The target was a pyridoxamine 5'-phosphate oxidase N-terminal domain-containing protein from Loigolactobacillus: MSAKDKFDQIMQEATQVSIATLTVDGKAPDVRIVLFVYLPTTHQLLFMTGTNAPKVAQIAAHSAAAFTTQAVGNQNFARAKQAKVQKVTPTEAMKKAYSDKFPATAAYAAHSDFFTVDFDSVAVTADNQTETITF

The starting design was a 66-residue minibinder: MTEEEAERRIREIMQRIIELIIEGDPANEEEIFELLREILEILREHPELRPKFLRDVQYLLILAQN

All structures and binding effects described here were computed, and none was measured.

The starting site had two main parts. On the target's strands, Q16, I33, V34 and L35 formed a largely nonpolar patch that received I62 from the binder's third helix. Beside it, target helix residues A104, T105 and Y108 met the binder's D56 and L63, while I21 and I22 reached Y108 from the binder's first helix. Near the binder's C terminus, Q65 added hydrogen bonds to target I33 and K55.

Each trial made one or two swaps in the best design so far, called the reference, and was judged against it.

## Trial 1: position 62

The first swap was I to L at position 62, where isoleucine rested against target Q16, I33, V34 and L35. When introduced into this binder, it was predicted to impair binding, and the reference stayed as it was.

The variant could not be placed reliably on the target, so its contacts were unknown. Leucine matches isoleucine in size but branches one carbon farther from the backbone, which suggested that the strand patch was sensitive to shape.

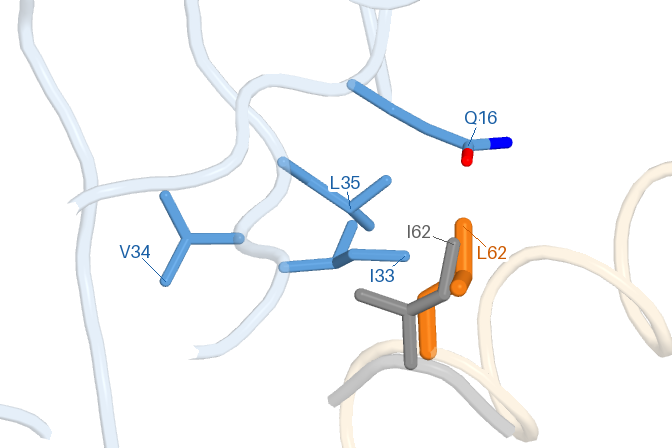
I to L at position 62, with the old side chain in gray, the new one in orange and target Q16, I33, V34 and L35 in blue. Only one of the repeated predictions is pictured each time, with dashes for its possible hydrogen bonds; the description keeps to bonds found in a majority of the models.

## Trial 2: position 62

Next came I to Y at position 62, replacing the same isoleucine on the strand patch. Predicted affinity diminished versus the reference, and the swap was dropped.

Again the modelled placement was uncertain. Tyrosine brings a broad, rigid ring and a polar hydroxyl, either of which may have suited this surface less well than a compact aliphatic group.

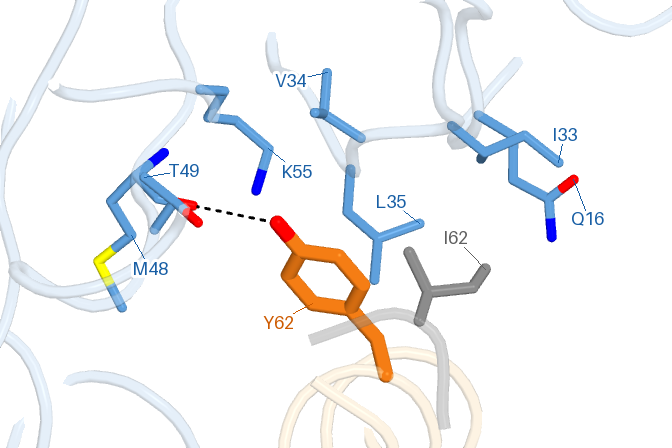
I to Y at position 62, shown with target Q16, I33, V34, L35, M48, T49 and K55.

## Trial 3: positions 56 and 63

This trial combined D to W at position 56 with L to V at position 63, both in the third helix. D56 had touched target A104, and L63 had lain against target L35, T105 and Y108. For predicted binding, the pair was harmful, and neither swap was kept.

No dependable picture of the complex emerged. Tryptophan might have crowded the target helix, or valine might have fallen short of leucine's partners, but the effects could not be separated.

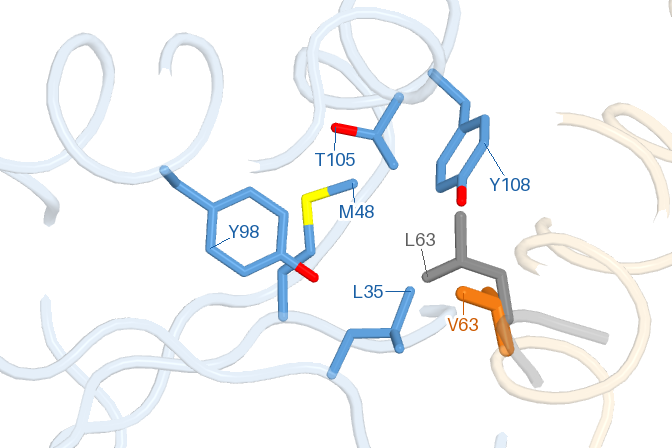
L to V at position 63, shown with target L35, M48, Y98, T105 and Y108.

## Trial 4: position 18

In the first helix, I to V at position 18 shortened a residue that only grazed target A104 and Y108. With this swap made, binding was expected to be comparable, so the reference kept isoleucine.

Valine settled against target Y108. Losing a carbon probably cost little because the original side chain lay at the fringe of the interface.

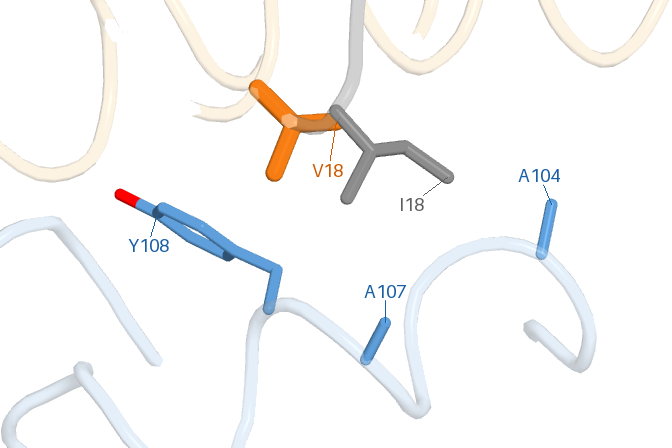
I to V at position 18, shown with target A104, A107 and Y108.

## Trial 5: positions 62 and 65

Here I to H at position 62 accompanied Q to L at position 65. I62 had covered the strand patch, while Q65 had hydrogen-bonded to the backbone of target I33 and, through its own backbone, to target K55. Introduced together, the swaps impaired computed binding and were discarded.

The new contacts could not be assigned with confidence. Histidine is more polar than isoleucine, and a leucine side chain cannot form hydrogen bonds, so either swap could have contributed.

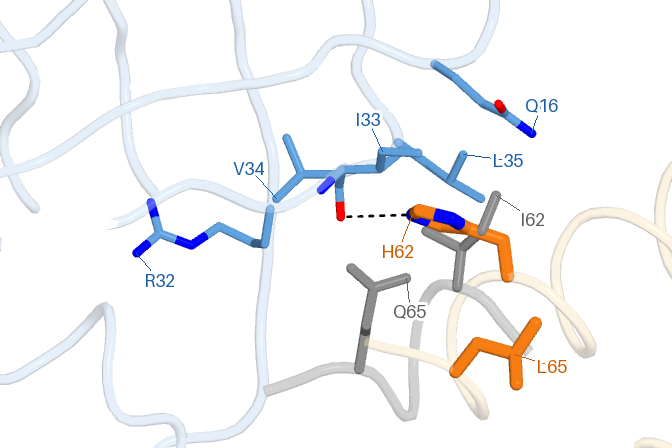
I to H at position 62 and Q to L at position 65, shown with target Q16, R32, I33, V34 and L35.

## Trial 6: positions 21 and 63

The swaps were I to L at position 21 and L to W at position 63. Both old residues had touched target Y108, and L63 had also met L35 and T105. Predicted affinity was retained, and the reference did not change.

The variant's position on the target was uncertain, so contacts could not explain the tie. It hinted that position 63 could tolerate a large ring, although opposing effects of the two swaps might have cancelled.

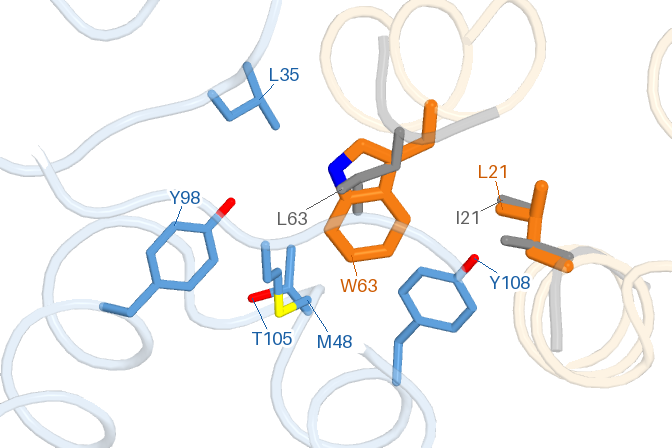
L to W at position 63 and I to L at position 21, shown with target L35, M48, Y98, T105 and Y108.

## Trial 7: positions 62 and 65

This trial paired I to Y at position 62 with Q to G at position 65, replacing the isoleucine on the strand patch and the glutamine bonded to target I33 and K55. For modelled binding, the combination was harmful, and it was set aside.

No trustworthy arrangement was found. Tyrosine alone had already been unfavorable, and glycine did not rescue it. With no side chain and a poor tendency to form helices, glycine may have brought costs of its own.

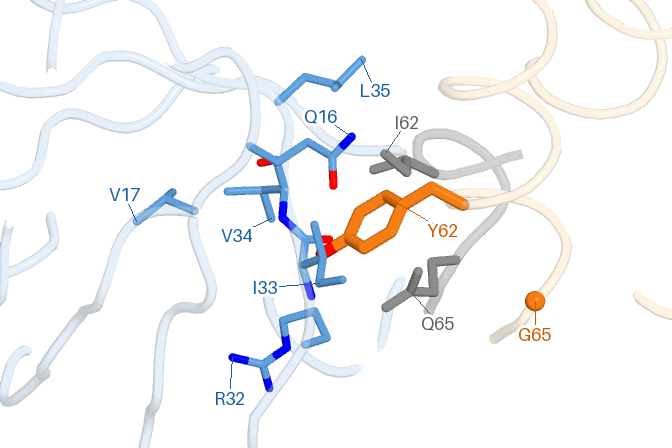
I to Y at position 62 and Q to G at position 65, laid onto the earlier design's pose beside target Q16, V17, R32, I33, V34 and L35.

## Trial 8: position 63

The single swap L to F at position 63 replaced the leucine lying against target L35, T105 and Y108. With it made, binding was predicted to be better, and the variant became the reference.

F63 kept Y108 but exchanged the other partners for target strand residues M48 and T49. Elsewhere, binder I18 met target A107, binder L60 met Y108, and the backbone of binder G24 bonded to target N52. Binder I22 left Y108, and Q65 lost its hydrogen bonds. The ring probably bridged the target's strand and helix better than leucine had, with the binder resettling around it.

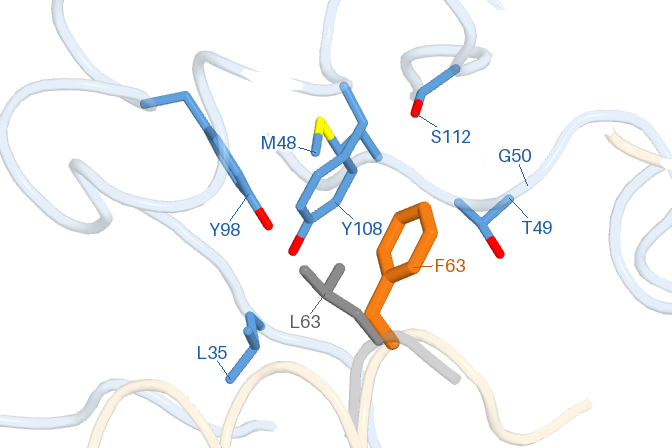
L to F at position 63, shown with target L35, M48, T49, G50, Y98, Y108 and S112.

## Trial 9: position 18

On the new reference, I to M at position 18 changed a residue that now touched target A107. When introduced, the swap impaired predicted binding, so isoleucine stayed.

Methionine reached target T105 and Y108, while binder I21 lost Y108. The backbone hydrogen bond to target N52 passed from binder G24 to E23. The longer side chain may have displaced a useful neighbor in making its own contacts.

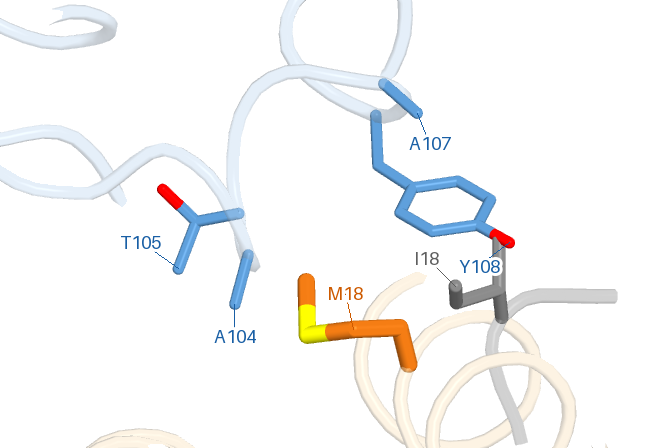
I to M at position 18, shown with target A104, T105, A107 and Y108.

## Trial 10: position 66

At the binder's C terminus, N to R at position 66 replaced a loop residue resting on target P54. Computed affinity fell below that of the reference, and the swap was not kept.

Arginine held on to P54 and added hydrogen bonds to the backbone of target N52 and, through its own backbone, to target K55. These gains did not explain the result. In general, exposed hydrogen bonds can be worth little because water competes for the same groups.

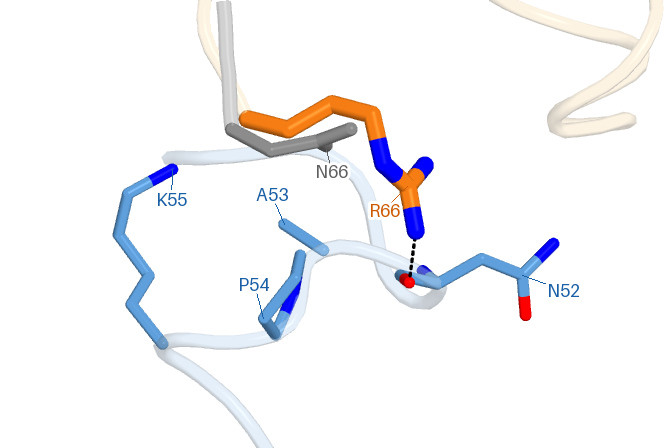
N to R at position 66, shown with target N52, A53, P54 and K55.

## Trial 11: position 62

The swap I to V at position 62 trimmed the side chain on target Q16, I33, V34 and L35. For binding, it was predicted to be harmful, and I62 remained.

Valine still touched I33, V34 and L35 but no longer reached Q16. It shares isoleucine's branching and is one carbon smaller. Taken with the leucine and tyrosine results, this suggested that the patch needed both isoleucine's reach and its shape.

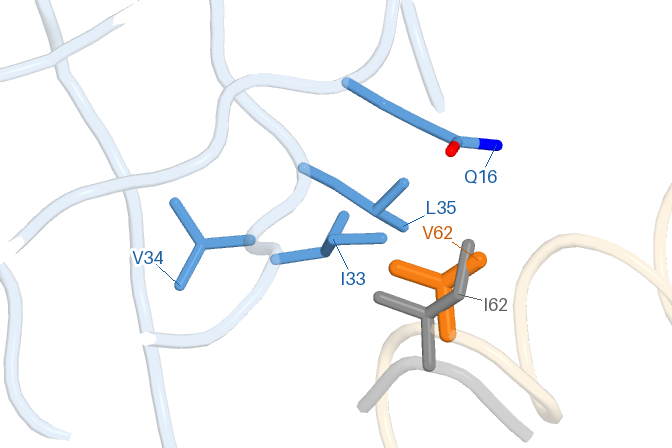
I to V at position 62, shown with target Q16, I33, V34 and L35.

## Trial 12: positions 60 and 66

This trial joined L to V at position 60 with N to D at position 66. L60 had leaned on target Y108, and N66 on target P54. With both made, binding was expected to be poorer, and the reference stood.

The modelled complex was too uncertain to read. Valine is shorter and less comfortable in a helix than leucine, while aspartate adds a negative charge, and either might have mattered.

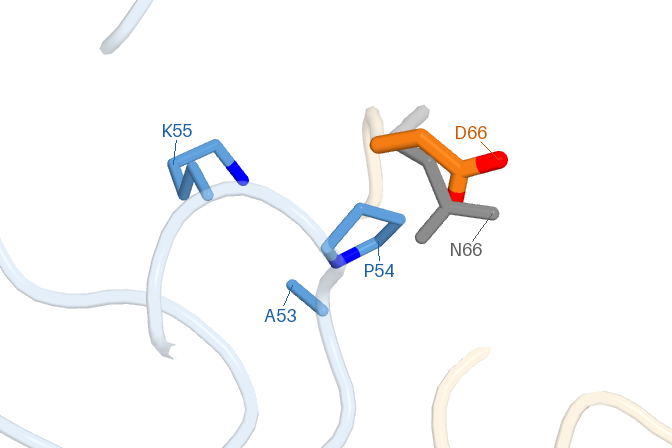
N to D at position 66, shown with target A53, P54 and K55.

## Trial 13: positions 22 and 66

Next were I to V at position 22 and N to T at position 66, whose old residues touched target H111 and P54, respectively. Introduced into the binder, they impaired modelled binding and were dropped.

Both contacts survived, and the backbones of V22 and T66 bonded to target N52 and K55, respectively. Binder Q65 met target R32 and regained its bond to I33, and binder E23 replaced G24 at N52. However, binder I18 lost target A107, and I21 lost Y108. The lost nonpolar packing may have outweighed the added bonds, though neither swap could be singled out.

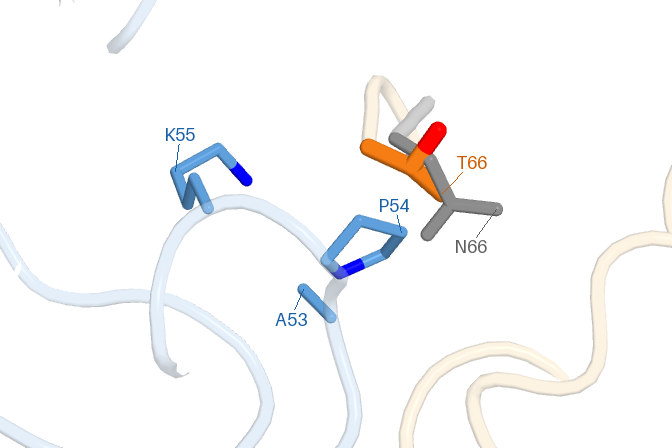
N to T at position 66, shown with target A53, P54 and K55.

## Trial 14: position 64

The swap A to M at position 64 lengthened a third-helix residue that had no consistent contact with the target. For predicted binding, it was beneficial, and it joined F63 in the reference.

Methionine reached target Y108. Binder I21 gained target A107 and a backbone hydrogen bond to H111, and binder L60 gained A104. In exchange, binder I18, I22 and G24 lost their respective contacts with A107, H111 and N52. The flexible, sulfur-containing chain probably helped by covering aromatic surface that alanine could not reach.

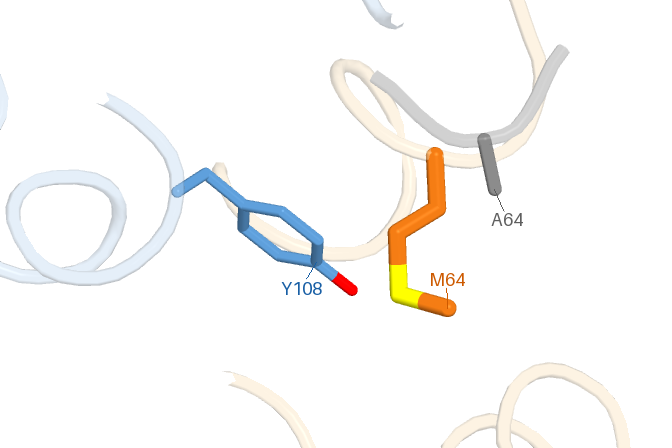
A to M at position 64, shown with target Y108.

## Trial 15: positions 22 and 59

Here I to M at position 22 came with Y to D at position 59. I22 had only brushed target A107 and H111, whereas Y59 had lain against target T15, L35 and F102. With both made, binding was predicted to be far better, and the pair was carried forward.

M22 packed against target A107, while D59 kept only L35. Binder R55 gained a hydrogen bond to the backbone of target K101, and binder I21 lost its bond to H111. Methionine may have fitted the helix better, or the smaller, acidic aspartate may have eased the approach toward positively charged K101. Neither was tested alone, so the gain belonged to the pair.

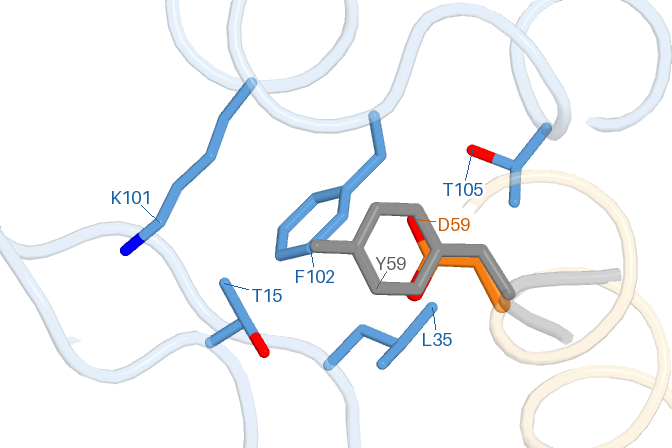
Y to D at position 59, shown with target T15, L35, K101, F102 and T105.

## Trial 16: positions 55 and 60

This trial combined R to K at position 55 with L to F at position 60. R55 had bonded to the backbone of target K101, and L60 had nestled among target A104, T105 and Y108. When introduced, the swaps greatly impaired predicted binding and were rejected.

K55 only skimmed target T15, K101 and F102. F60 kept just T105, and binder M22 lost target A107. A rigid ring at position 60 may have disturbed packing along the target helix, but its effect was not isolated from the lysine's.

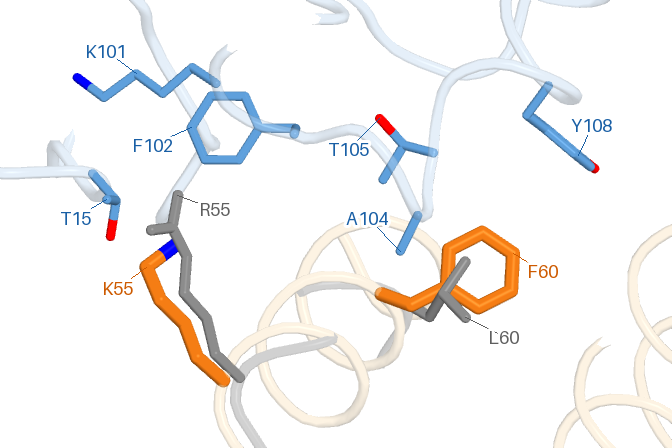
L to F at position 60 and R to K at position 55, shown with target T15, K101, F102, A104, T105 and Y108.

## Trial 17: position 55

The swap R to V at position 55 removed the arginine bonded to the backbone of target K101. Computed affinity was about the same, and the reference kept arginine.

Valine made no lasting contact with the target, so the hydrogen bond appeared dispensable. That pointed toward F60 as the larger problem in the previous trial, without proving it.

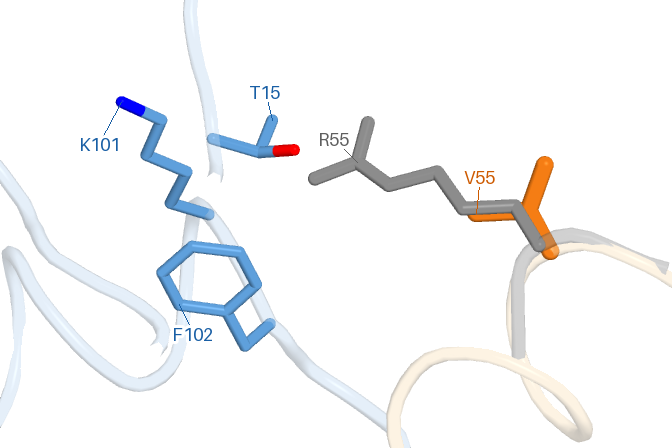
R to V at position 55, shown with target T15, K101 and F102.

## The best design

The best design was the reference established in trial 15: MTEEEAERRIREIMQRIIELIMEGDPANEEEIFELLREILEILREHPELRPKFLRDVQDLLIFMQN

It carried I to M at position 22, Y to D at position 59, L to F at position 63 and A to M at position 64. Its predicted binding was far better than that of the starting design, and its interface was modelled with confidence.

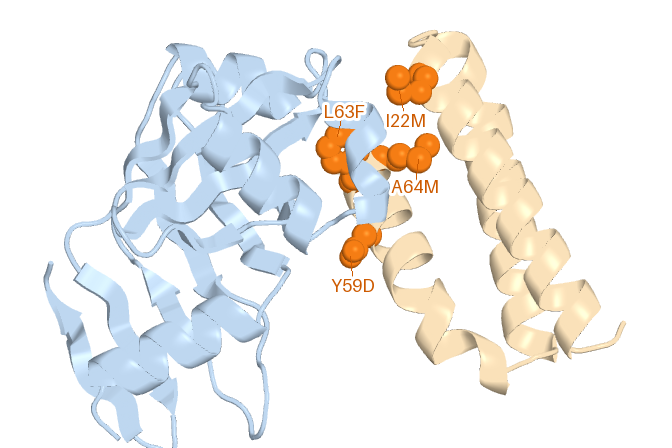
The whole final complex, with the target in pale blue, the binder in pale orange and side chains that differ from the start as orange spheres.

## What this target wants

The predictions favored closely fitted nonpolar side chains along the binder's third helix. Isoleucine at position 62, finally resting on target Q16 and L35, did better than leucine, valine or tyrosine. Phenylalanine at position 63 linked target M48 and T49 to Y108, while leucine at 60, methionine at 64 and the first helix's I21 also gathered around Y108. Methionine at 22, on target A107, and aspartate at 59, on target L35, were strongly favored as a pair.

The predictions argued against reshaping position 62 or putting methionine at 18. They also urged caution over replacing L60 or Q65, though those swaps were tested only in pairs. Hydrogen bonds at the rim were a poor guide: R55 could give way to valine, and every variant that replaced N66 fared worse, even when it added bonds. Overall, predicted binding favored preserving the fit on the target's strands while extending the packing around A107 and Y108.